# Minibinder replacements against an Oceanospirillum tyrosine phosphatase domain protein

The target was a tyrosine specific protein phosphatases domain-containing protein from Oceanospirillum.

Target sequence: MQTPLYIIEGFCSGQFAVMPRPDGSRNLAGDVDFIRRNGFDTVISFLTDQERKEHGLEHEENYCKSQGLSYLSFPMINGIAESDTDMVIFVSQLVELFHSDHKLLFHCDNGVGRSAVVLSLLADRLGICPDKAFEYISDAIGSPVPATPIQKQWVHSMSISDQDMECILPVGQS

Starting minibinder: MILRLYLIGSKSKLFISKDKDGSIIVVAIINLRLKDEDGRKITVIITLFYKLTREDGKPARLVEPYKVLVYIRRQ

A model of the two together, with the target as the first chain:
Amino acid sequence: MQTPLYIIEGFCSGQFAVMPRPDGSRNLAGDVDFIRRNGFDTVISFLTDQERKEHGLEHEENYCKSQGLSYLSFPMINGIAESDTDMVIFVSQLVELFHSDHKLLFHCDNGVGRSAVVLSLLADRLGICPDKAFEYISDAIGSPVPATPIQKQWVHSMSISDQDMECILPVGQS
Amino acid sequence: MILRLYLIGSKSKLFISKDKDGSIIVVAIINLRLKDEDGRKITVIITLFYKLTREDGKPARLVEPYKVLVYIRRQ
Repeated sequence: MQTPLYIIEGFCSGQFAVMPRPDGSRNLAGDVDFIRRNGFDTVISFLTDQERKEHGLEHEENYCKSQGLSYLSFPMINGIAESDTDMVIFVSQLVELFHSDHKLLFHCDNGVGRSAVVLSLLADRLGICPDKAFEYISDAIGSPVPATPIQKQWVHSMSISDQDMECILPVGQS
Repeated sequence: MILRLYLIGSKSKLFISKDKDGSIIVVAIINLRLKDEDGRKITVIITLFYKLTREDGKPARLVEPYKVLVYIRRQ
């Protein structure tokens, strides 16, 4: 049984994906290998330490490293960042990885909350306004994102390409 | 050919926090919307990172960023 992996096609074609948390109780190594086989080299997790413990994911970082993948963690307790500045610094790190041609896979618990929030903020830093990022991510997953109005409002509050400016629509991959 | 770029809009945001050593971290993000002579839109996003550390008896000052990121996207 394979955990689904949703490749984002609406912007930066093929460089970002979202997935539910890997299945730590059944096939963690297989899920990590699936990420690698799909060409993703960096796994970004928003799970808390408690969530990793509850779902058998304490070893996820080690499995990623054993398969040659980078692993980044930014635990998010309440579905948004506790520190706006820490999130901005973290997202800037993701922008650097993108510019270095790394392919980034984002996960939280079910993929429609925290992962969508952070990927939308990354998209904003790449010139894609939040509403368009939400649309493209929702299309890829088949569910509306982000999960809550508070998360949506928070992304807008962090945006440098908010609706009050002309929304920059994504263009084809260059 | 001489490249001419026209500023058509901008937005910036400033994020400030205190680091564990008492330093102030400042991150400035600037979105510049430009247009070339052909009307093509160009977005330039600049992120500036500062660490402001107080010295005894001196106010904190903003001198140079310790990191600068520049992203350019053509439409």

All structures and binding effects were computed rather than measured, and could be mistaken.

## Candidate 1: P to I at position 59

Incorporating P to I at position 59 was predicted to boost affinity. Neither residue made steady contact with the target from this site on binder strand 4. Elsewhere, binder T47 gained a hydrogen bond and packing with target R125. Isoleucine suits a strand better than proline, so it may have acted indirectly by steadying the sheet. This candidate became the template, the best design so far and the base for further replacements.

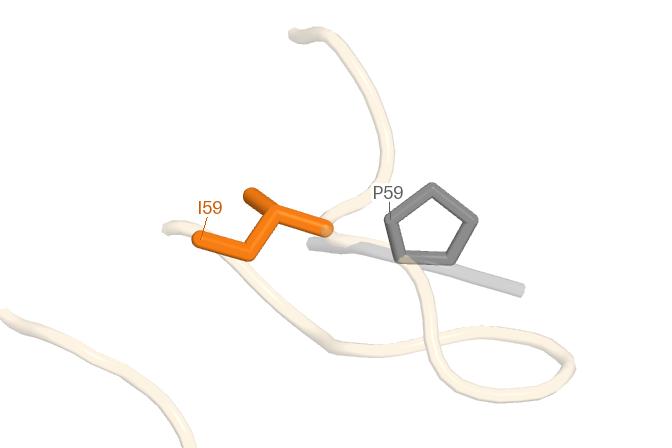
P to I at position 59, with the old side chain gray and the new one orange; target residues, blue in close-ups, are too distant to appear. Here and below, any dashes link polar atoms that lie close in one sampled model; the text counts only contacts that most of the models share.

## Candidate 2: G to A at position 9, N to S at 31, L to S at 69, Y to F at 71

With these replacements engineered in, the binder was predicted to be a far looser partner. Binder S31 lacked the asparagine's hydrogen bond to the target I160 backbone. Binder S69 only grazed the target helix where leucine had rested against S92 and E96. Binder F71 kept the packing on target H99 and L126, and A9 remained peripheral. Binder T47 also lost target R125. Shortening two interface side chains plausibly hurt, though neither was tested alone. The template was kept.

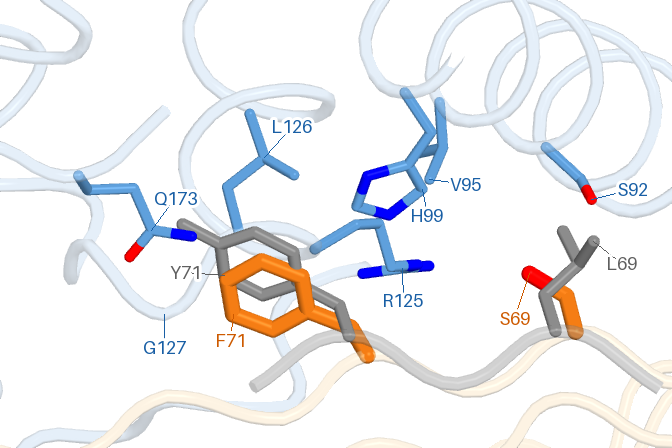
Y to F at position 71 and L to S at position 69, with target S92, V95, H99 and L126.

## Candidate 3: F to L at position 49

Against the template, F to L at position 49 left a far poorer binder in the prediction. On strand 3, the phenylalanine had lain against target S92. Leucine met target I89 instead, and nearby binder T47 lost its hold on target R125. The broad, flat ring probably covered this helix face in a way the smaller, branched side chain could not. F49 stayed.

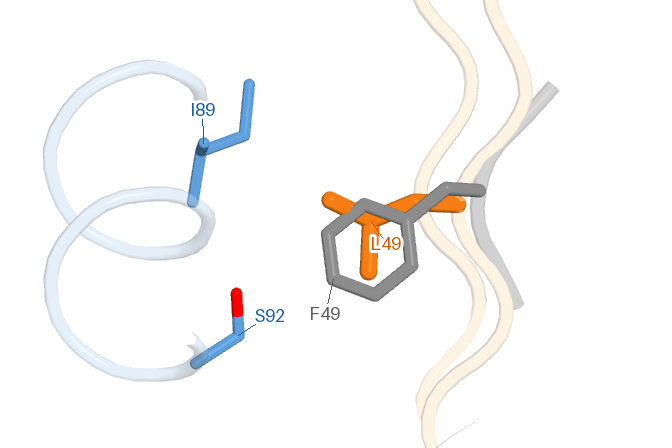
F to L at position 49, with target I89 and S92.

## Candidate 4: F to Y at position 15

Introducing F to Y at position 15 gave a decline in predicted binding. Both rings packed from strand 1 against target D84, T85, V88 and M158. Binder Y71 gained contact with target F98, but binder T47 lost target R125. The added hydroxyl may have been costly to bury beside valine and methionine without a hydrogen-bond partner. The replacement was dropped.

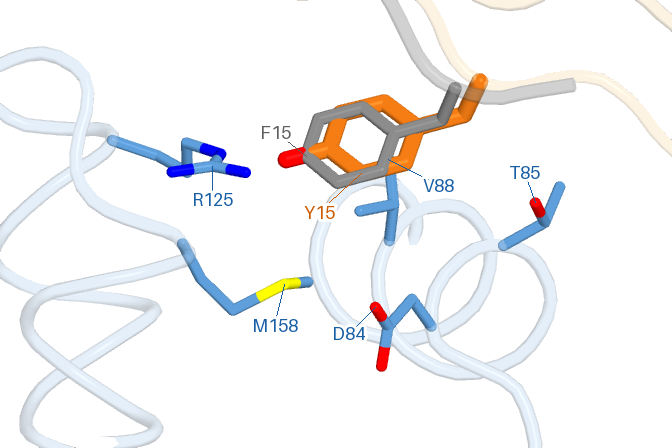
F to Y at position 15, with target D84, T85, V88 and M158.

## Candidate 5: L to Q at position 69

Under L to Q at position 69, the modelled interface became neither stronger nor weaker. Leucine on strand 5 had packed against target S92 and E96. Glutamine kept the E96 contact and hydrogen-bonded to target E96, R125 and the S92 backbone. Binder R73 also bonded to the target L126 backbone, while binder T47 lost its packing on target R125. The new bonds may only have repaid the cost of stripping water from polar groups. The template was unchanged.

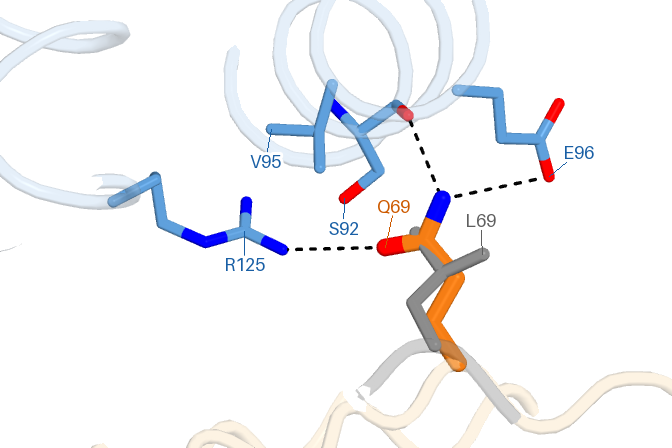
L to Q at position 69, with target S92, V95, E96 and R125.

## Candidate 6: Y to K at position 6, I to L at 8, S to A at 17, K to R at 67

Incorporating this set was predicted to reduce affinity sharply. Binder Y6 had packed on P170 and Q173 in the target's tail, whereas K6 made no steady contact, and L8 lost the isoleucine's faint touch on that tail. Binder A17 still met target T85, and R67 preserved the salt bridge to target E96. The pose shifted, and binder T47 lost target R125. No single replacement could be blamed, and none was retained.

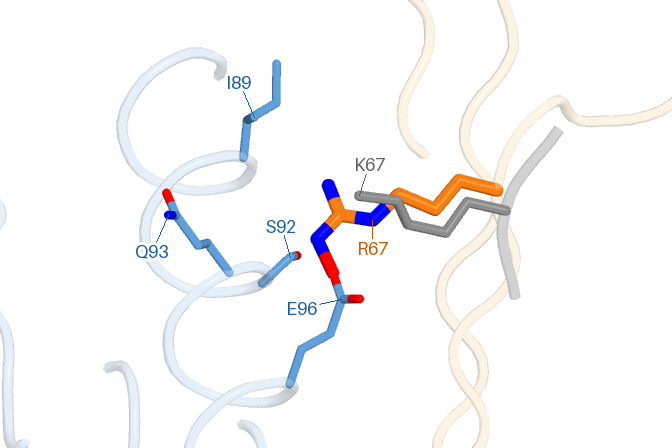
K to R at position 67, with target I89, S92, Q93 and E96.

## Candidate 7: S to L at position 17

When S to L at position 17 was engineered in, the target was predicted to find the binder a far looser partner. Serine on strand 1 had sat against target T85. With leucine, the complex could not be modelled reliably, so its contacts were unknown. The likeliest inference was too little room for a bulky side chain against the helix. S17 stayed.

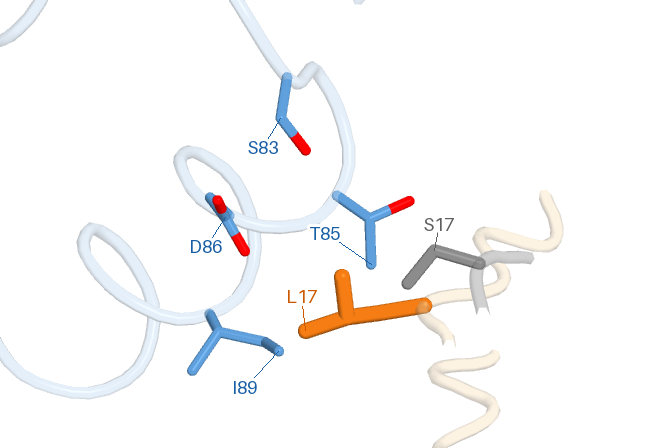
S to L at position 17, with target S83, T85, D86 and I89.

## Candidate 8: R to S at position 4, S to V at 10, F to R at 15, K to H at 67

Against the template, these replacements were predicted to leave a far poorer binder. No trustworthy binding arrangement emerged. In the template, binder R4 had hydrogen-bonded to target Q173, S10 had brushed target M165, and K67 had paired with target E96. Putting a charge in place of binder F15, beside target V88 and M158, was one plausible cause. Exchanging K67 for a shorter, mostly neutral histidine was another. The set was discarded.

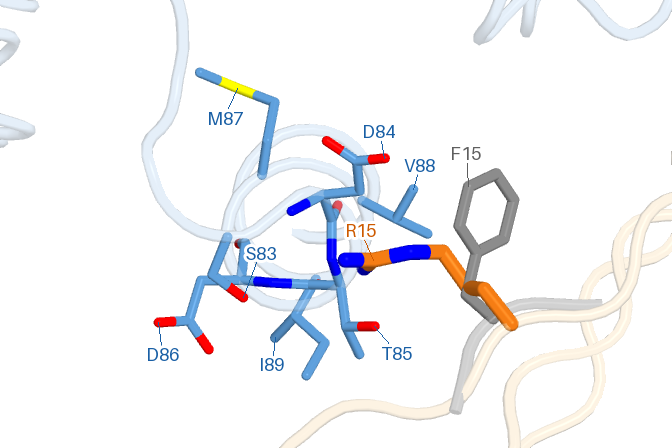
F to R at position 15, with the variant laid onto the earlier design's pose near target D84, T85 and V88.

## Candidate 9: D to Y at position 19, I to L at 29, L to Q at 69, Q to N at 75

Introducing these four replacements brought an improvement in predicted binding. Binder D19 had made no steady contact, whereas Y19 hydrogen-bonded to target D86 and removed a negative charge near it. On strand 2, binder L29 kept the packing on target R125 and I160 and added V88. Binder Q69 traded leucine's packing for a bond to the target S92 backbone, and N75 only skimmed target E166.

The pose shifted, with binder S17 now bonding to target T85 and binder Y71 moving from target L126 to V95. Since Q69 alone had been neutral, positions 19 and 29 were the likelier contributors, though neither was isolated. All four entered the new template.

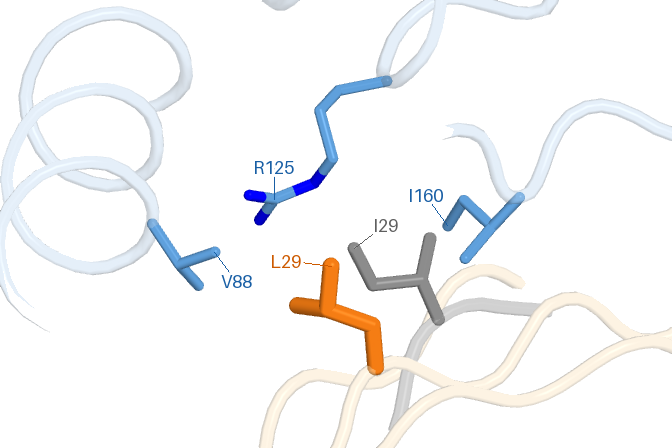
I to L at position 29, with target V88, R125 and I160.

## Candidate 10: A to P at position 60

Under A to P at position 60, the predicted strength of the interface stayed about level. Neither residue on strand 4 engaged the target. Small adjustments appeared elsewhere, including a hydrogen bond from binder N31 to target S161, without net benefit. Proline was evidently tolerated here, so the result at position 59 was no general rule for this strand. The template kept A60.

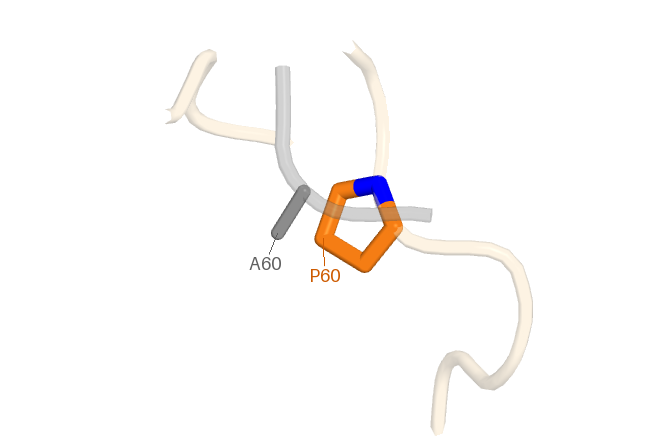
A to P at position 60, with the old binder laid onto the new pose and no target residue close enough to draw.

## Candidate 11: K to F at position 13, F to I at 15, I to H at 16, N to F at 31

Incorporating this group was expected to reduce affinity greatly. Binder K13 had bonded to the target S157 backbone and lain along M158, S159 and I160, while F13 touched only M158. Binder I15 reached only target D84, leaving the rest of the aromatic ring's patch. Binder F31 packed on target I160 and M165 but gave up the hydrogen bond to I160. A new bond from the binder H16 backbone to target T85 apparently could not offset these combined losses. The template stood.

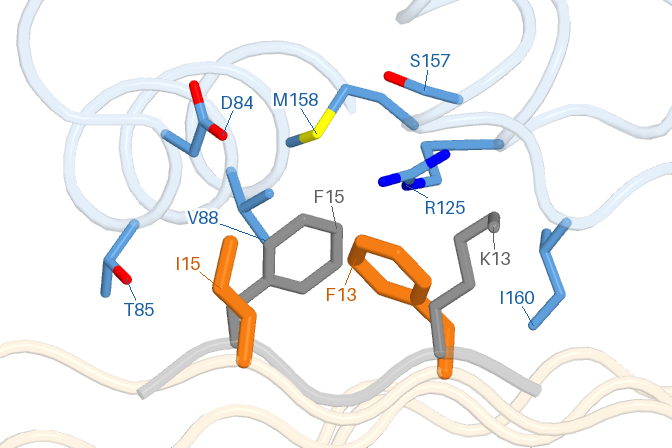
K to F at position 13 and F to I at position 15, with target D84, V88, S157, M158 and I160.

## Candidate 12: I to L at position 8, Y to R at 19, K to L at 41, V to I at 70

With these replacements engineered in, the binder was modelled as an essentially unchanged partner. Binder R19 turned the tyrosine's hydrogen bond with target D86 into a salt bridge, while binder S17 lost its bond to target T85. Binder L8, L41 and I70 made no steady target contact. The result suggested that either kind of donor could serve D86. Nothing was carried forward.

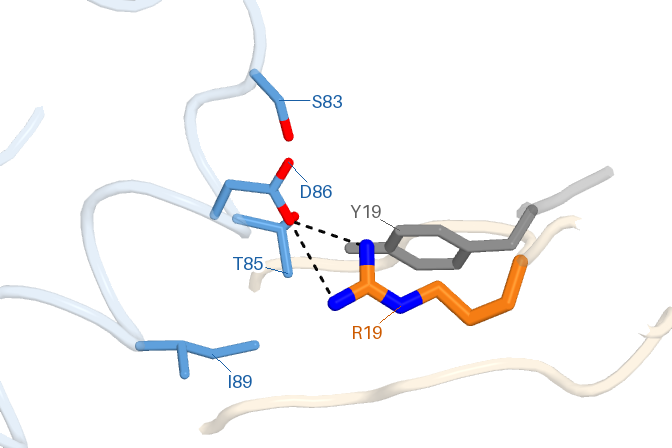
Y to R at position 19, with target S83, T85, D86 and I89.

## Candidate 13: I to D at position 45

Against the template, I to D at position 45 was predicted to give a better binder. In the template's pose, isoleucine on strand 3 only brushed target R125 and I160. Aspartate only brushed R125, and binder N31 lost its hydrogen bond to the target I160 backbone. These contacts did not explain the gain. Attraction between the acid and the arginine was possible, although no salt bridge appeared. This candidate became the template.

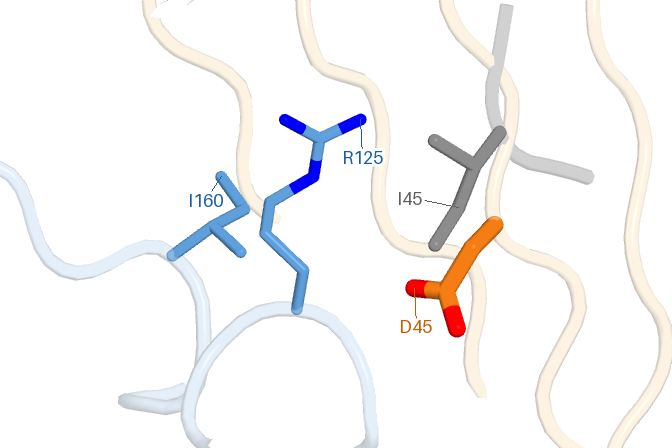
I to D at position 45, with target R125 and I160.

## Candidate 14: F to W at position 15

Introducing F to W at position 15 produced no real shift in predicted binding. Tryptophan covered the same target residues as phenylalanine: D84, T85, V88 and M158. The site thus seemed to accept a larger ring, which pointed to the hydroxyl rather than bulk as tyrosine's drawback, albeit on an earlier template. F15 was retained.

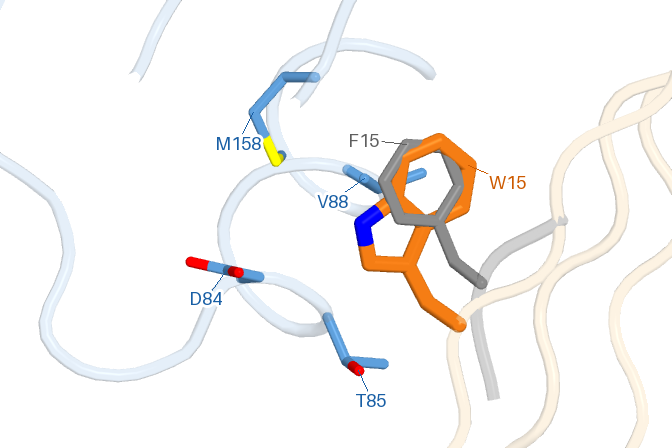
F to W at position 15, with target D84, T85, V88 and M158.

## Candidate 15: S to A at position 10

Under S to A at position 10, the computed interface was about as strong as before. Neither side chain on strand 1 made steady contact with the target, so the serine hydroxyl appeared dispensable. The template did not change.

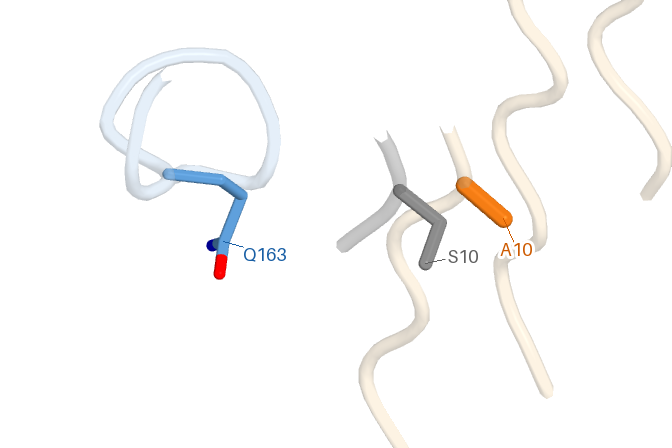
S to A at position 10, with target Q163.

## Candidate 16: G to Y at position 9, S to T at 17, Y to S at 71, R to L at 73

Incorporating these replacements was predicted to reduce affinity. Where glycine had made no steady contact, binder Y9 bonded to the backbone of target I160 and D162 and packed on S161 and D162. Binder T17 kept the bond to target T85, and L73 kept the packing on target L126. Binder S71 still touched target H99 but lost V95. The pose shifted, and binder D45 formed a salt bridge with target R125. Losing the ring at position 71, or the shift itself, may have outweighed the additions. The set was not adopted.

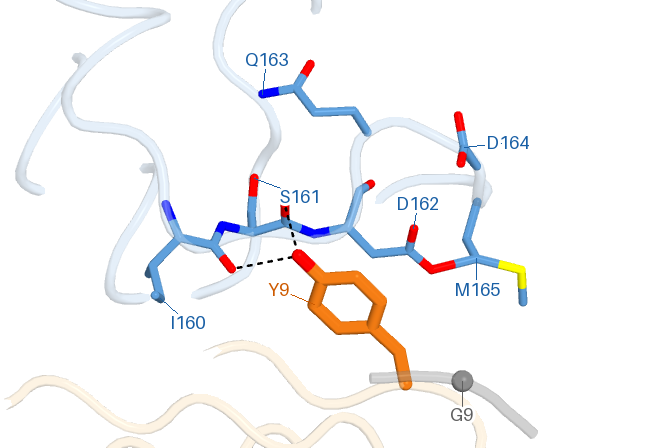
G to Y at position 9, with target I160, S161 and D162.

## The overall best design

Candidate 13 was the overall best, with a confidently modelled interface and far better predicted binding than the start. It carried D to Y at position 19, I to L at 29, I to D at 45, P to I at 59, L to Q at 69 and Q to N at 75.

Final sequence: MILRLYLIGSKSKLFISKYKDGSIIVVALINLRLKDEDGRKITVDITLFYKLTREDGKIARLVEPYKVQVYIRRN

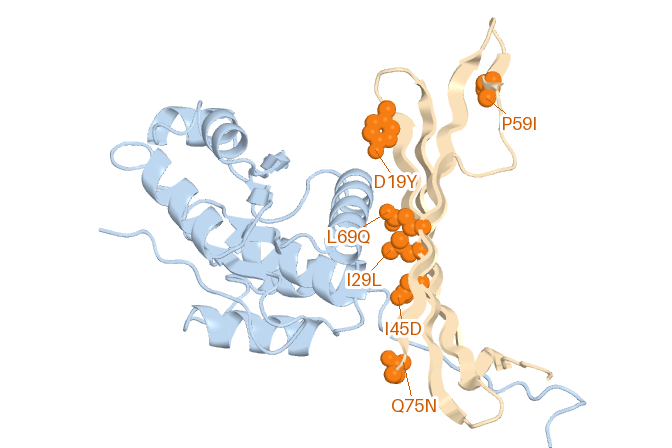
The whole final complex, with the target pale blue, the binder pale orange and side chains that differ from the start as orange spheres.

## What the target wanted from a binder

The predictions favored a sheet laid across the target helix from D84 to H99, reaching R125, L126 and the stretch from S157 to D162. Its nonpolar center needed F or W at binder position 15 against target V88 and M158, and F at 49 against target I89 and S92. Binder V27 and L29 filled in over target V88, and Y71 covered target V95 and H99.

Around this center, the favored designs had a small residue at binder position 17 against target T85 and a hydrogen-bond donor at 19 for target D86. Binder K13 bonded to the target S157 backbone, and K67 paired with target E96. Binder T47 bonded to target R125, a link missing from several candidates predicted to be weaker. Position 69 accepted L or Q, D outperformed I at 45, and I outperformed P at 59 without touching the target.

The predictions argued against Y at binder position 15, L at 17 and L at 49. Sets that removed the ring at 15 or shrank the side chain at 69 or 71 also fared poorly, though those replacements were never isolated. Extra hydrogen bonds and salt bridges did not reliably improve predicted binding.